Target, a DUF4280 domain-containing protein from Bacteroidota: MGVLIQPEDGGTFEYIKDGATMICDKGSAPCQIKATKKVLTHNGVYSCSTIDKNPIVNTIDFAVCSITQKPCKGCISLLEWVDFKKDVFIEGKNALIDKTFINCAMGGKVQFLNSGQ

Starting binder, a nanobody of 125 residues: QVQLQESGGGLVQAGGSLRLSCAASGRTSSLKVMGWFRQAPGKEREFVAAIALKYGLAKYVDSVKGRFTISRDNSKNTVYLEMNSLKPEDTAVYYCGASEGAFIGPRAVDRMEYWGQGTQVTVSS

In silico complex, binder last:
């Protein structure tokens, strides 16, 4: 049989690419994610996956956190990605899409503003 | 629940300007993105511009870059579309959309959770 399409409403989505803009609802500035895996999309840009949650490697930093009143990079603790593409893999890790988000243990919700295009 | 009300549409000659407004009311505190979309007769609704309400970061479709400006006034829960150098091709019904999701890319049309009724913009030559 083939891979089953997830029972979404059949809507379209965008895959998250290197350089996509992220925000944290408790942060003071957005940032641009840097993909860990060097797997090119058909447009020559690296794709992001569920491995991309290391603040240092993936350049995730939202400046001042309104919860701690301290720099984000001194307190950020990303949990697990939610609503990633469950049937698409980039070197064994699920691909991220526009609706994918990740929570910070400090209480912030991290989302994408754009897909890096 | 969120309600969106557009205003500011009308008839204008090519080269002219219009300013659209979209006021959000109801449970607006969770909204993260508002945007403008347009639908010409016989065509699908297409992305024009969107703005991240917290940061003021904006994205535009290429055909309106340099002519249209999206802005927001968070104290009024309102976004604006300043449309300059209007062309007959800009003729459409303009819809305001809003979302609790953060995405402002071109596929934001598929992520909007709330829609206004639309306002007609007609650009004559």

The site combines the target's strand residues Ile23, Cys24, Gln111 and Phe112 with loop residues Gly10 to Glu14, Asp25 to Pro30, Asp98, Lys99 and Leu113. The nanobody reaches it mainly through its CDR2 and CDR3 loops. Numbering is sequential along each chain and follows no antibody scheme. All structures and effects here are computed, not measured, and real binding may differ. Each mutant is compared with the baseline, the best design so far.

The first mutant changes binder Lys54 to Tyr. This CDR2 lysine hydrogen-bonds to the backbone of target Asp25 and Gly27. Engineered into the baseline, the mutation is predicted to loosen binding. The mutant has no reliable placement, and tyrosine probably cannot reproduce the bonds of a flexible amine.

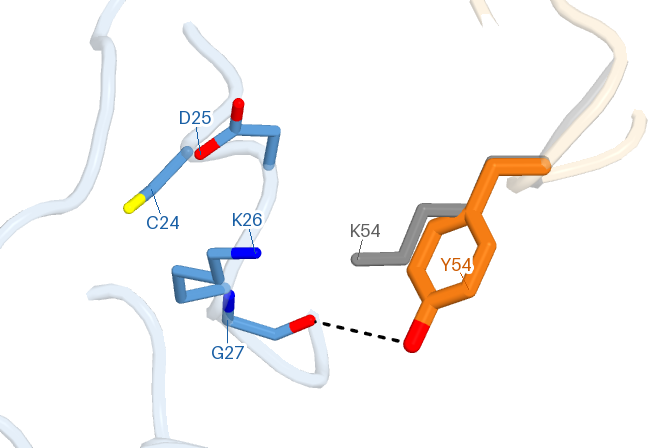
Lys54 to Tyr, with the old side chain gray, the new one orange and target Cys24 to Gly27 blue. Dashes in these pictures mark polar contacts in a single prediction; the description keeps to bonds found in a majority of the models.

The next combines Tyr55 to Arg in CDR2 with Ala102 to Gly and Phe103 to Gln in CDR3. Tyr55 lies against target Ile23, Ala29 and Pro30, Ala102 against target Ile23 and Gln111, and Phe103 against target Glu14, Asp98 and Leu113 to Ser115. Once these are introduced, the nanobody becomes a far weaker binder in the prediction. Its position is uncertain, and lost nonpolar packing is a plausible cause.

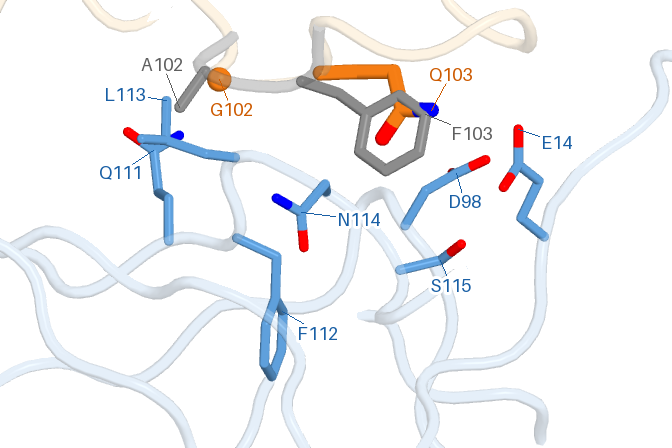
Phe103 to Gln and Ala102 to Gly, overlaid on the baseline pose near target Glu14, Asp98 and Gln111.

Tyr55 to Arg is then tested alone. Besides packing, this binder tyrosine hydrogen-bonds to the backbone of target Cys24 and Gly27. Computed against the baseline, the outcome is negative for binding. No new contacts can be assigned, but a charged chain seems ill suited to this largely nonpolar patch. The smaller loss suggests that the preceding CDR3 pair adds harm of its own.

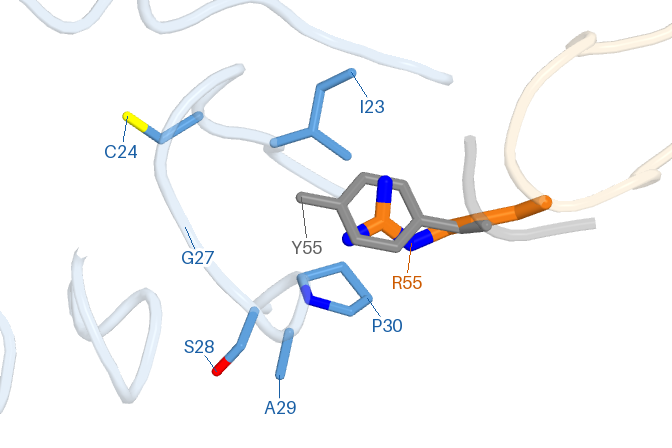
Tyr55 to Arg beside target Ile23, Cys24 and Gly27 to Pro30.

Tyr55 to Leu replaces the same binder ring with a branched hydrocarbon. The predicted verdict is reduced binding. The complex is poorly defined, but hydrophobicity alone appears insufficient: leucine has neither the broad face nor a hydrogen-bonding group.

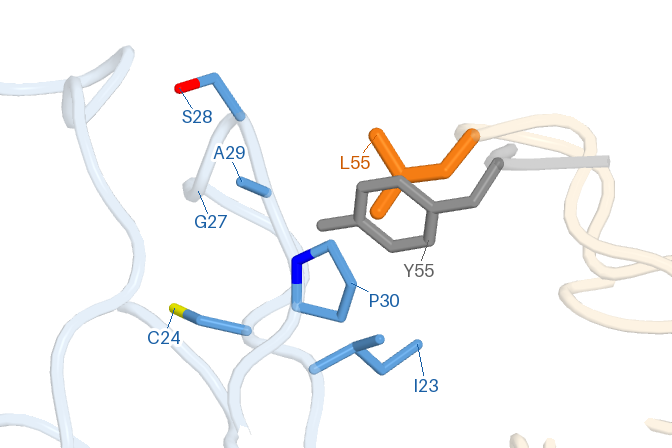
Tyr55 to Leu beside target Ile23, Ala29 and Pro30.

In CDR3, Glu100 to Lys accompanies Ile104 to Tyr. Glu100 only grazes target Gln111, while Ile104 rests on target Leu113 and shares a backbone hydrogen bond with it. Built into the baseline, the pair loosens predicted binding. Without a dependable structure, the charge reversal and the added bulk are both possible causes.

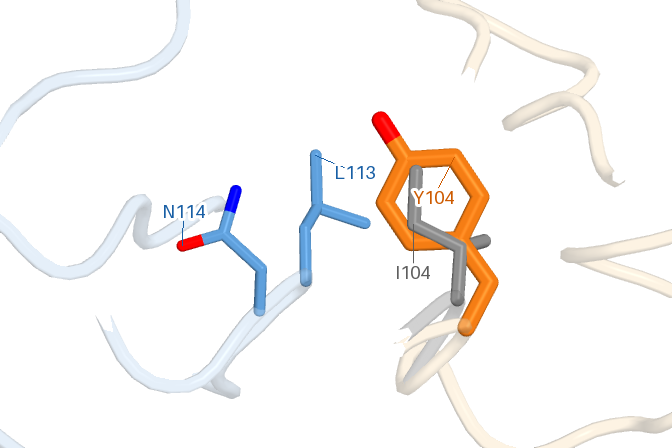
Ile104 to Tyr near target Leu113 and Asn114.

Another mutant carries Lys54 to Ile, Phe103 to Asn and Gly105 to Arg. It replaces the lysine bonded to the target backbone, the ring against target Glu14 and Asp98, and a CDR3 glycine that skims target Glu14 and Leu113. With these in place, the binder is expected to be weaker. Its contacts are unresolved, so no single mutation can be blamed.

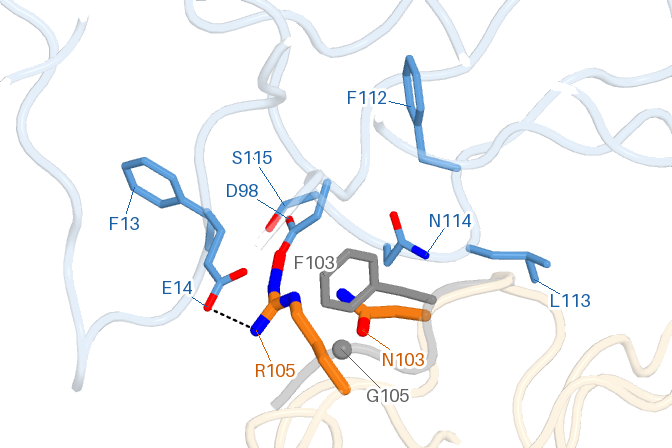
Phe103 to Asn and Gly105 to Arg near target Glu14, Asp98 and Leu113.

Binder Phe103 to Lys exchanges the ring beside acidic target Glu14 and Asp98 for a positive charge. The computed outcome is strongly negative for binding. No settled pose emerges. The likely lesson is that acidic neighbors can serve as a packing surface, and an opposite charge need not compensate for a lost ring.

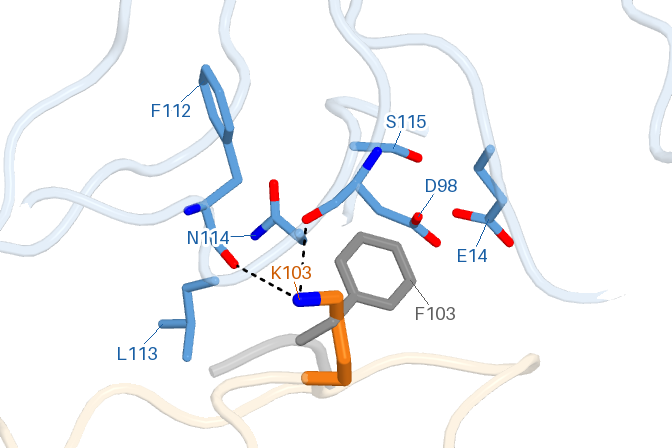
Phe103 to Lys among target Glu14, Asp98 and Phe112 to Ser115.

Gly101 to Ala, Ala102 to Leu and Pro106 to Gly all fall in CDR3. Ala102 meets target Ile23 and Gln111, while Gly101 and Pro106 brush target Gln111 and Glu14, respectively. The modelled verdict is essentially unchanged binding, so the starting design remains the baseline. Ala101 makes no steady contact, Leu102 reaches target Ile23 and Leu113, the Gly106 backbone bonds to target Glu14, and Phe103 gains target Phe112. These gains may be offset by lost hydrogen bonds from binder Lys54 and Arg111 to target Gly27 and Thr12.

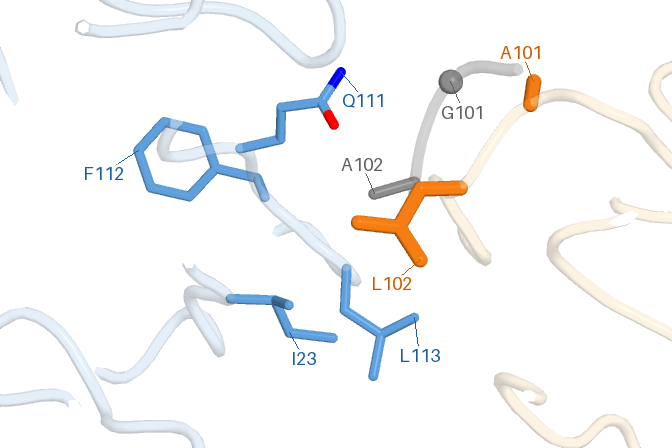
Ala102 to Leu and Gly101 to Ala near target Ile23, Gln111 and Leu113.

Tyr55 to Trp alters the CDR2 residue that covers target Ile23, Ala29 and Pro30 and bonds to the nearby backbone. Engineered into the baseline, the mutation tightens predicted binding and is carried forward. Trp55 keeps that packing and extends it over target Gly27 and Ser28, although the tyrosine's hydrogen bonds disappear. A wider aromatic face probably covers this loop of small residues better.

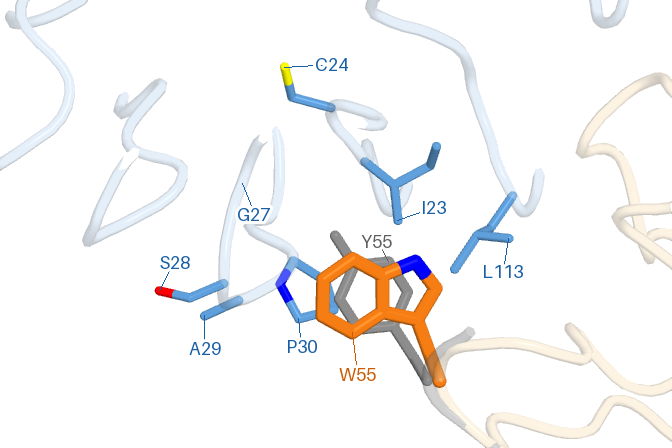
Tyr55 to Trp beside target Ile23 and Gly27 to Pro30.

On this baseline, Ile104 to Pro is paired with Arg111 to Lys in CDR3. Ile104 bonds backbone to backbone with target Leu113, while binder Arg111 forms a salt bridge with target Asp98 and bonds to the backbone of target Thr12. Once both are introduced, the binder is predicted to be much weaker. Its placement is unreliable, and either change could be responsible: proline lacks a backbone amide hydrogen, and lysine bridges two partners less readily than arginine.

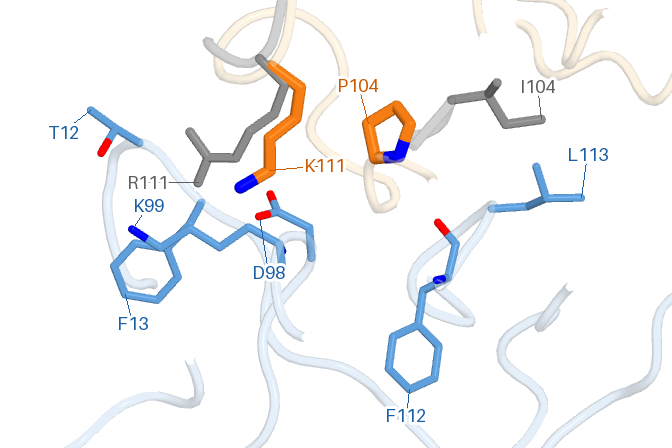
Arg111 to Lys and Ile104 to Pro, overlaid on the baseline pose near target Thr12, Asp98 and Leu113.

Pro106 to Asn changes a binder residue now resting against target Glu14. Computed against the baseline, the outcome is about flat, and the mutation is not kept. The Asn106 backbone hydrogen-bonds to that glutamate while binder Trp55 loses contact with target Gly27, perhaps an even trade.

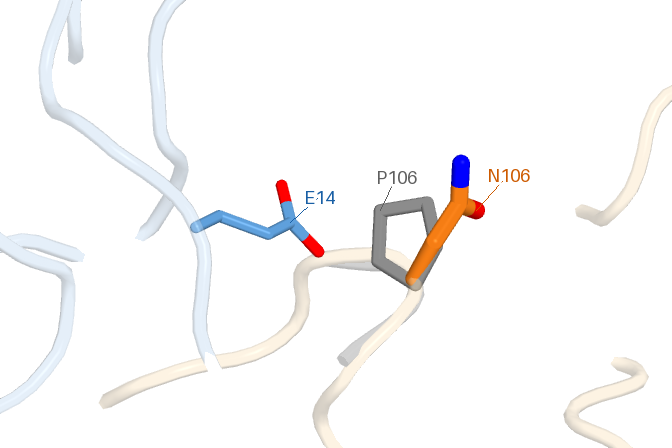
Pro106 to Asn beside target Glu14.

Trp55 to Ile and Ala102 to Ile replace two binder residues that meet target Ile23, the tryptophan also spanning target Gly27 to Pro30. The predicted verdict is reduced binding. The new contacts are uncertain and Ile102 is not tested alone, but the result fits a preference for a ring at binder position 55.

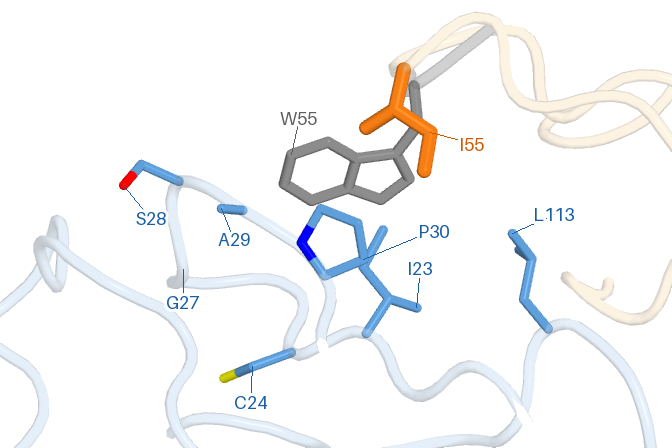
Trp55 to Ile near target Ile23 and Gly27 to Pro30.

Phe103 to Tyr comes with Arg107 to Tyr in CDR3. Phe103 contacts target Glu14, Asp98 and Leu113 to Ser115, while Arg107 lies along target Thr12 to Glu14, with hydrogen bonds to target Gly11 and Glu14. Built into the baseline, the pair is predicted to tighten binding, and both are retained. Tyr103 still packs against the two acids and adds a hydrogen bond to target Glu14. Tyr107 keeps the arginine's packing without its bonds. Elsewhere, binder Lys54 loses its bond to target Asp25, Trp55 loses target Gly27, and Arg111 sits near the like charge of target Lys99. The added hydrogen bond may help, but neither mutation can be credited alone.

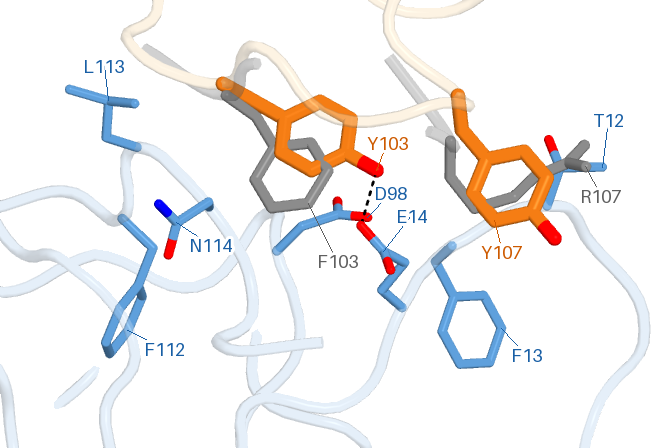
Arg107 to Tyr and Phe103 to Tyr near target Thr12 to Glu14 and Asp98.

Lys32 to Ile, Leu57 to Ile and Pro106 to Asn involve CDR1, CDR2 and CDR3 in turn. In this baseline, Lys32 leans on target Ile23, Leu57 just reaches target Thr21 and Leu113, and Pro106 meets target Glu14. With all three introduced, the nanobody becomes a tighter binder in the model and is the new baseline. Ile57 settles against target Pro30 and Leu113, whereas Ile32 and Asn106 make only glancing contacts. Lys54 regains its bond to target Asp25, and Trp55 contacts target Cys24 and bonds to the backbone of target Gly27. Better seating of CDR2 is a plausible joint effect.

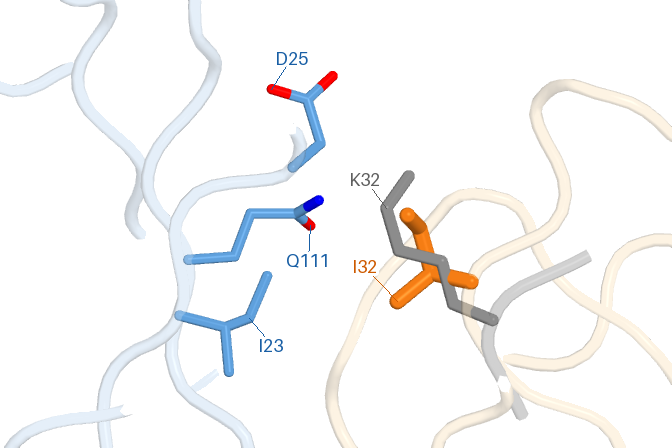
Lys32 to Ile near target Ile23, Asp25 and Gln111.

Ala102 to Leu is next combined with Tyr103 to Asn. Binder Ala102 touches target Ile23 and Gln111, bonding to the latter through its backbone. Tyr103 engages target Glu14 and Asp98 and shares a backbone hydrogen bond with target Phe112. The computed outcome is strongly negative for binding. No trustworthy pose results, but since Leu102 is tolerated in an earlier combination, loss of the ring is the likelier cause.

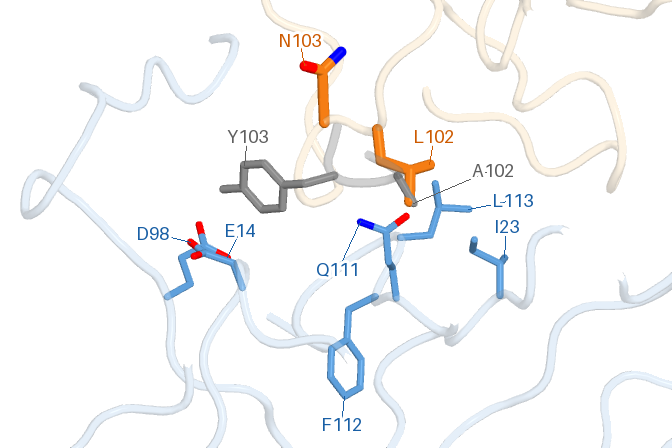
Ala102 to Leu and Tyr103 to Asn near target Glu14, Ile23, Asp98 and Gln111.

Binder Tyr103 to Pro changes only the residue bonded to target Glu14 and Phe112. The predicted verdict is greatly reduced binding. Pro103 scarcely reaches target Asp98, Phe112 and Leu113. Binder Ala102 gains target Leu113, but it and Glu100 lose their backbone bonds to target Gln111, and Trp55 loses target Cys24. Proline probably disturbs the CDR3 backbone as well as removing the aromatic surface.

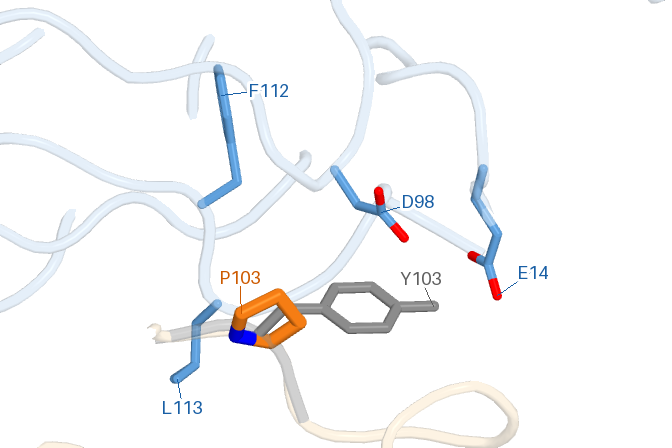
Tyr103 to Pro near target Glu14, Asp98, Phe112 and Leu113.

The best design carries Lys32 to Ile, Tyr55 to Trp, Leu57 to Ile, Phe103 to Tyr, Pro106 to Asn and Arg107 to Tyr. It is predicted to bind far better than the starting nanobody, with a confidently modelled interface.

Its sequence is: QVQLQESGGGLVQAGGSLRLSCAASGRTSSLIVMGWFRQAPGKEREFVAAIALKWGIAKYVDSVKGRFTISRDNSKNTVYLEMNSLKPEDTAVYYCGASEGAYIGNYAVDRMEYWGQGTQVTVSS

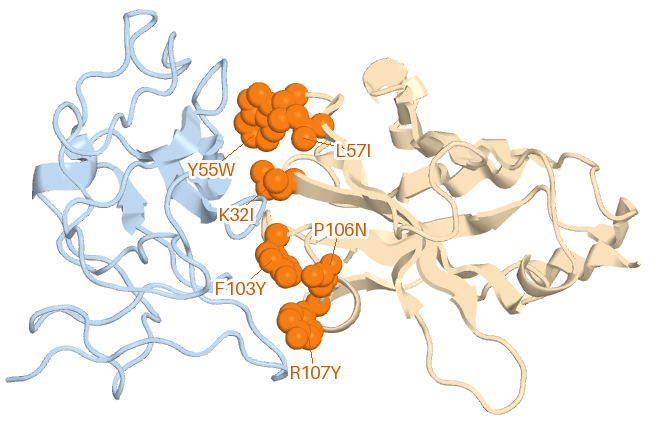
The final complex, with the target pale blue, the binder pale orange and the mutated side chains as orange spheres.

For this target, the predictions favor two aromatic anchors on the binder. Position 55 does best with tryptophan, spread over target Ile23 and the loop ending at Pro30. Position 103 takes phenylalanine or, in the best design, tyrosine against target Glu14 and Asp98. Around them, the favored binder has Lys54 bonding to the target backbone, Ala52 and Ile57 against target Leu113, Tyr107 along target Thr12 to Glu14, and Arg111 paired with target Asp98, although of these only Lys54 is tested alone. The binder backbone at positions 100 and 102 to 104 hydrogen-bonds along target Gln111 to Leu113, while binder position 106 tolerates change. The predictions disfavor trading either anchor for a nonaromatic side chain, replacing Lys54, and placing proline in that bonded stretch of CDR3.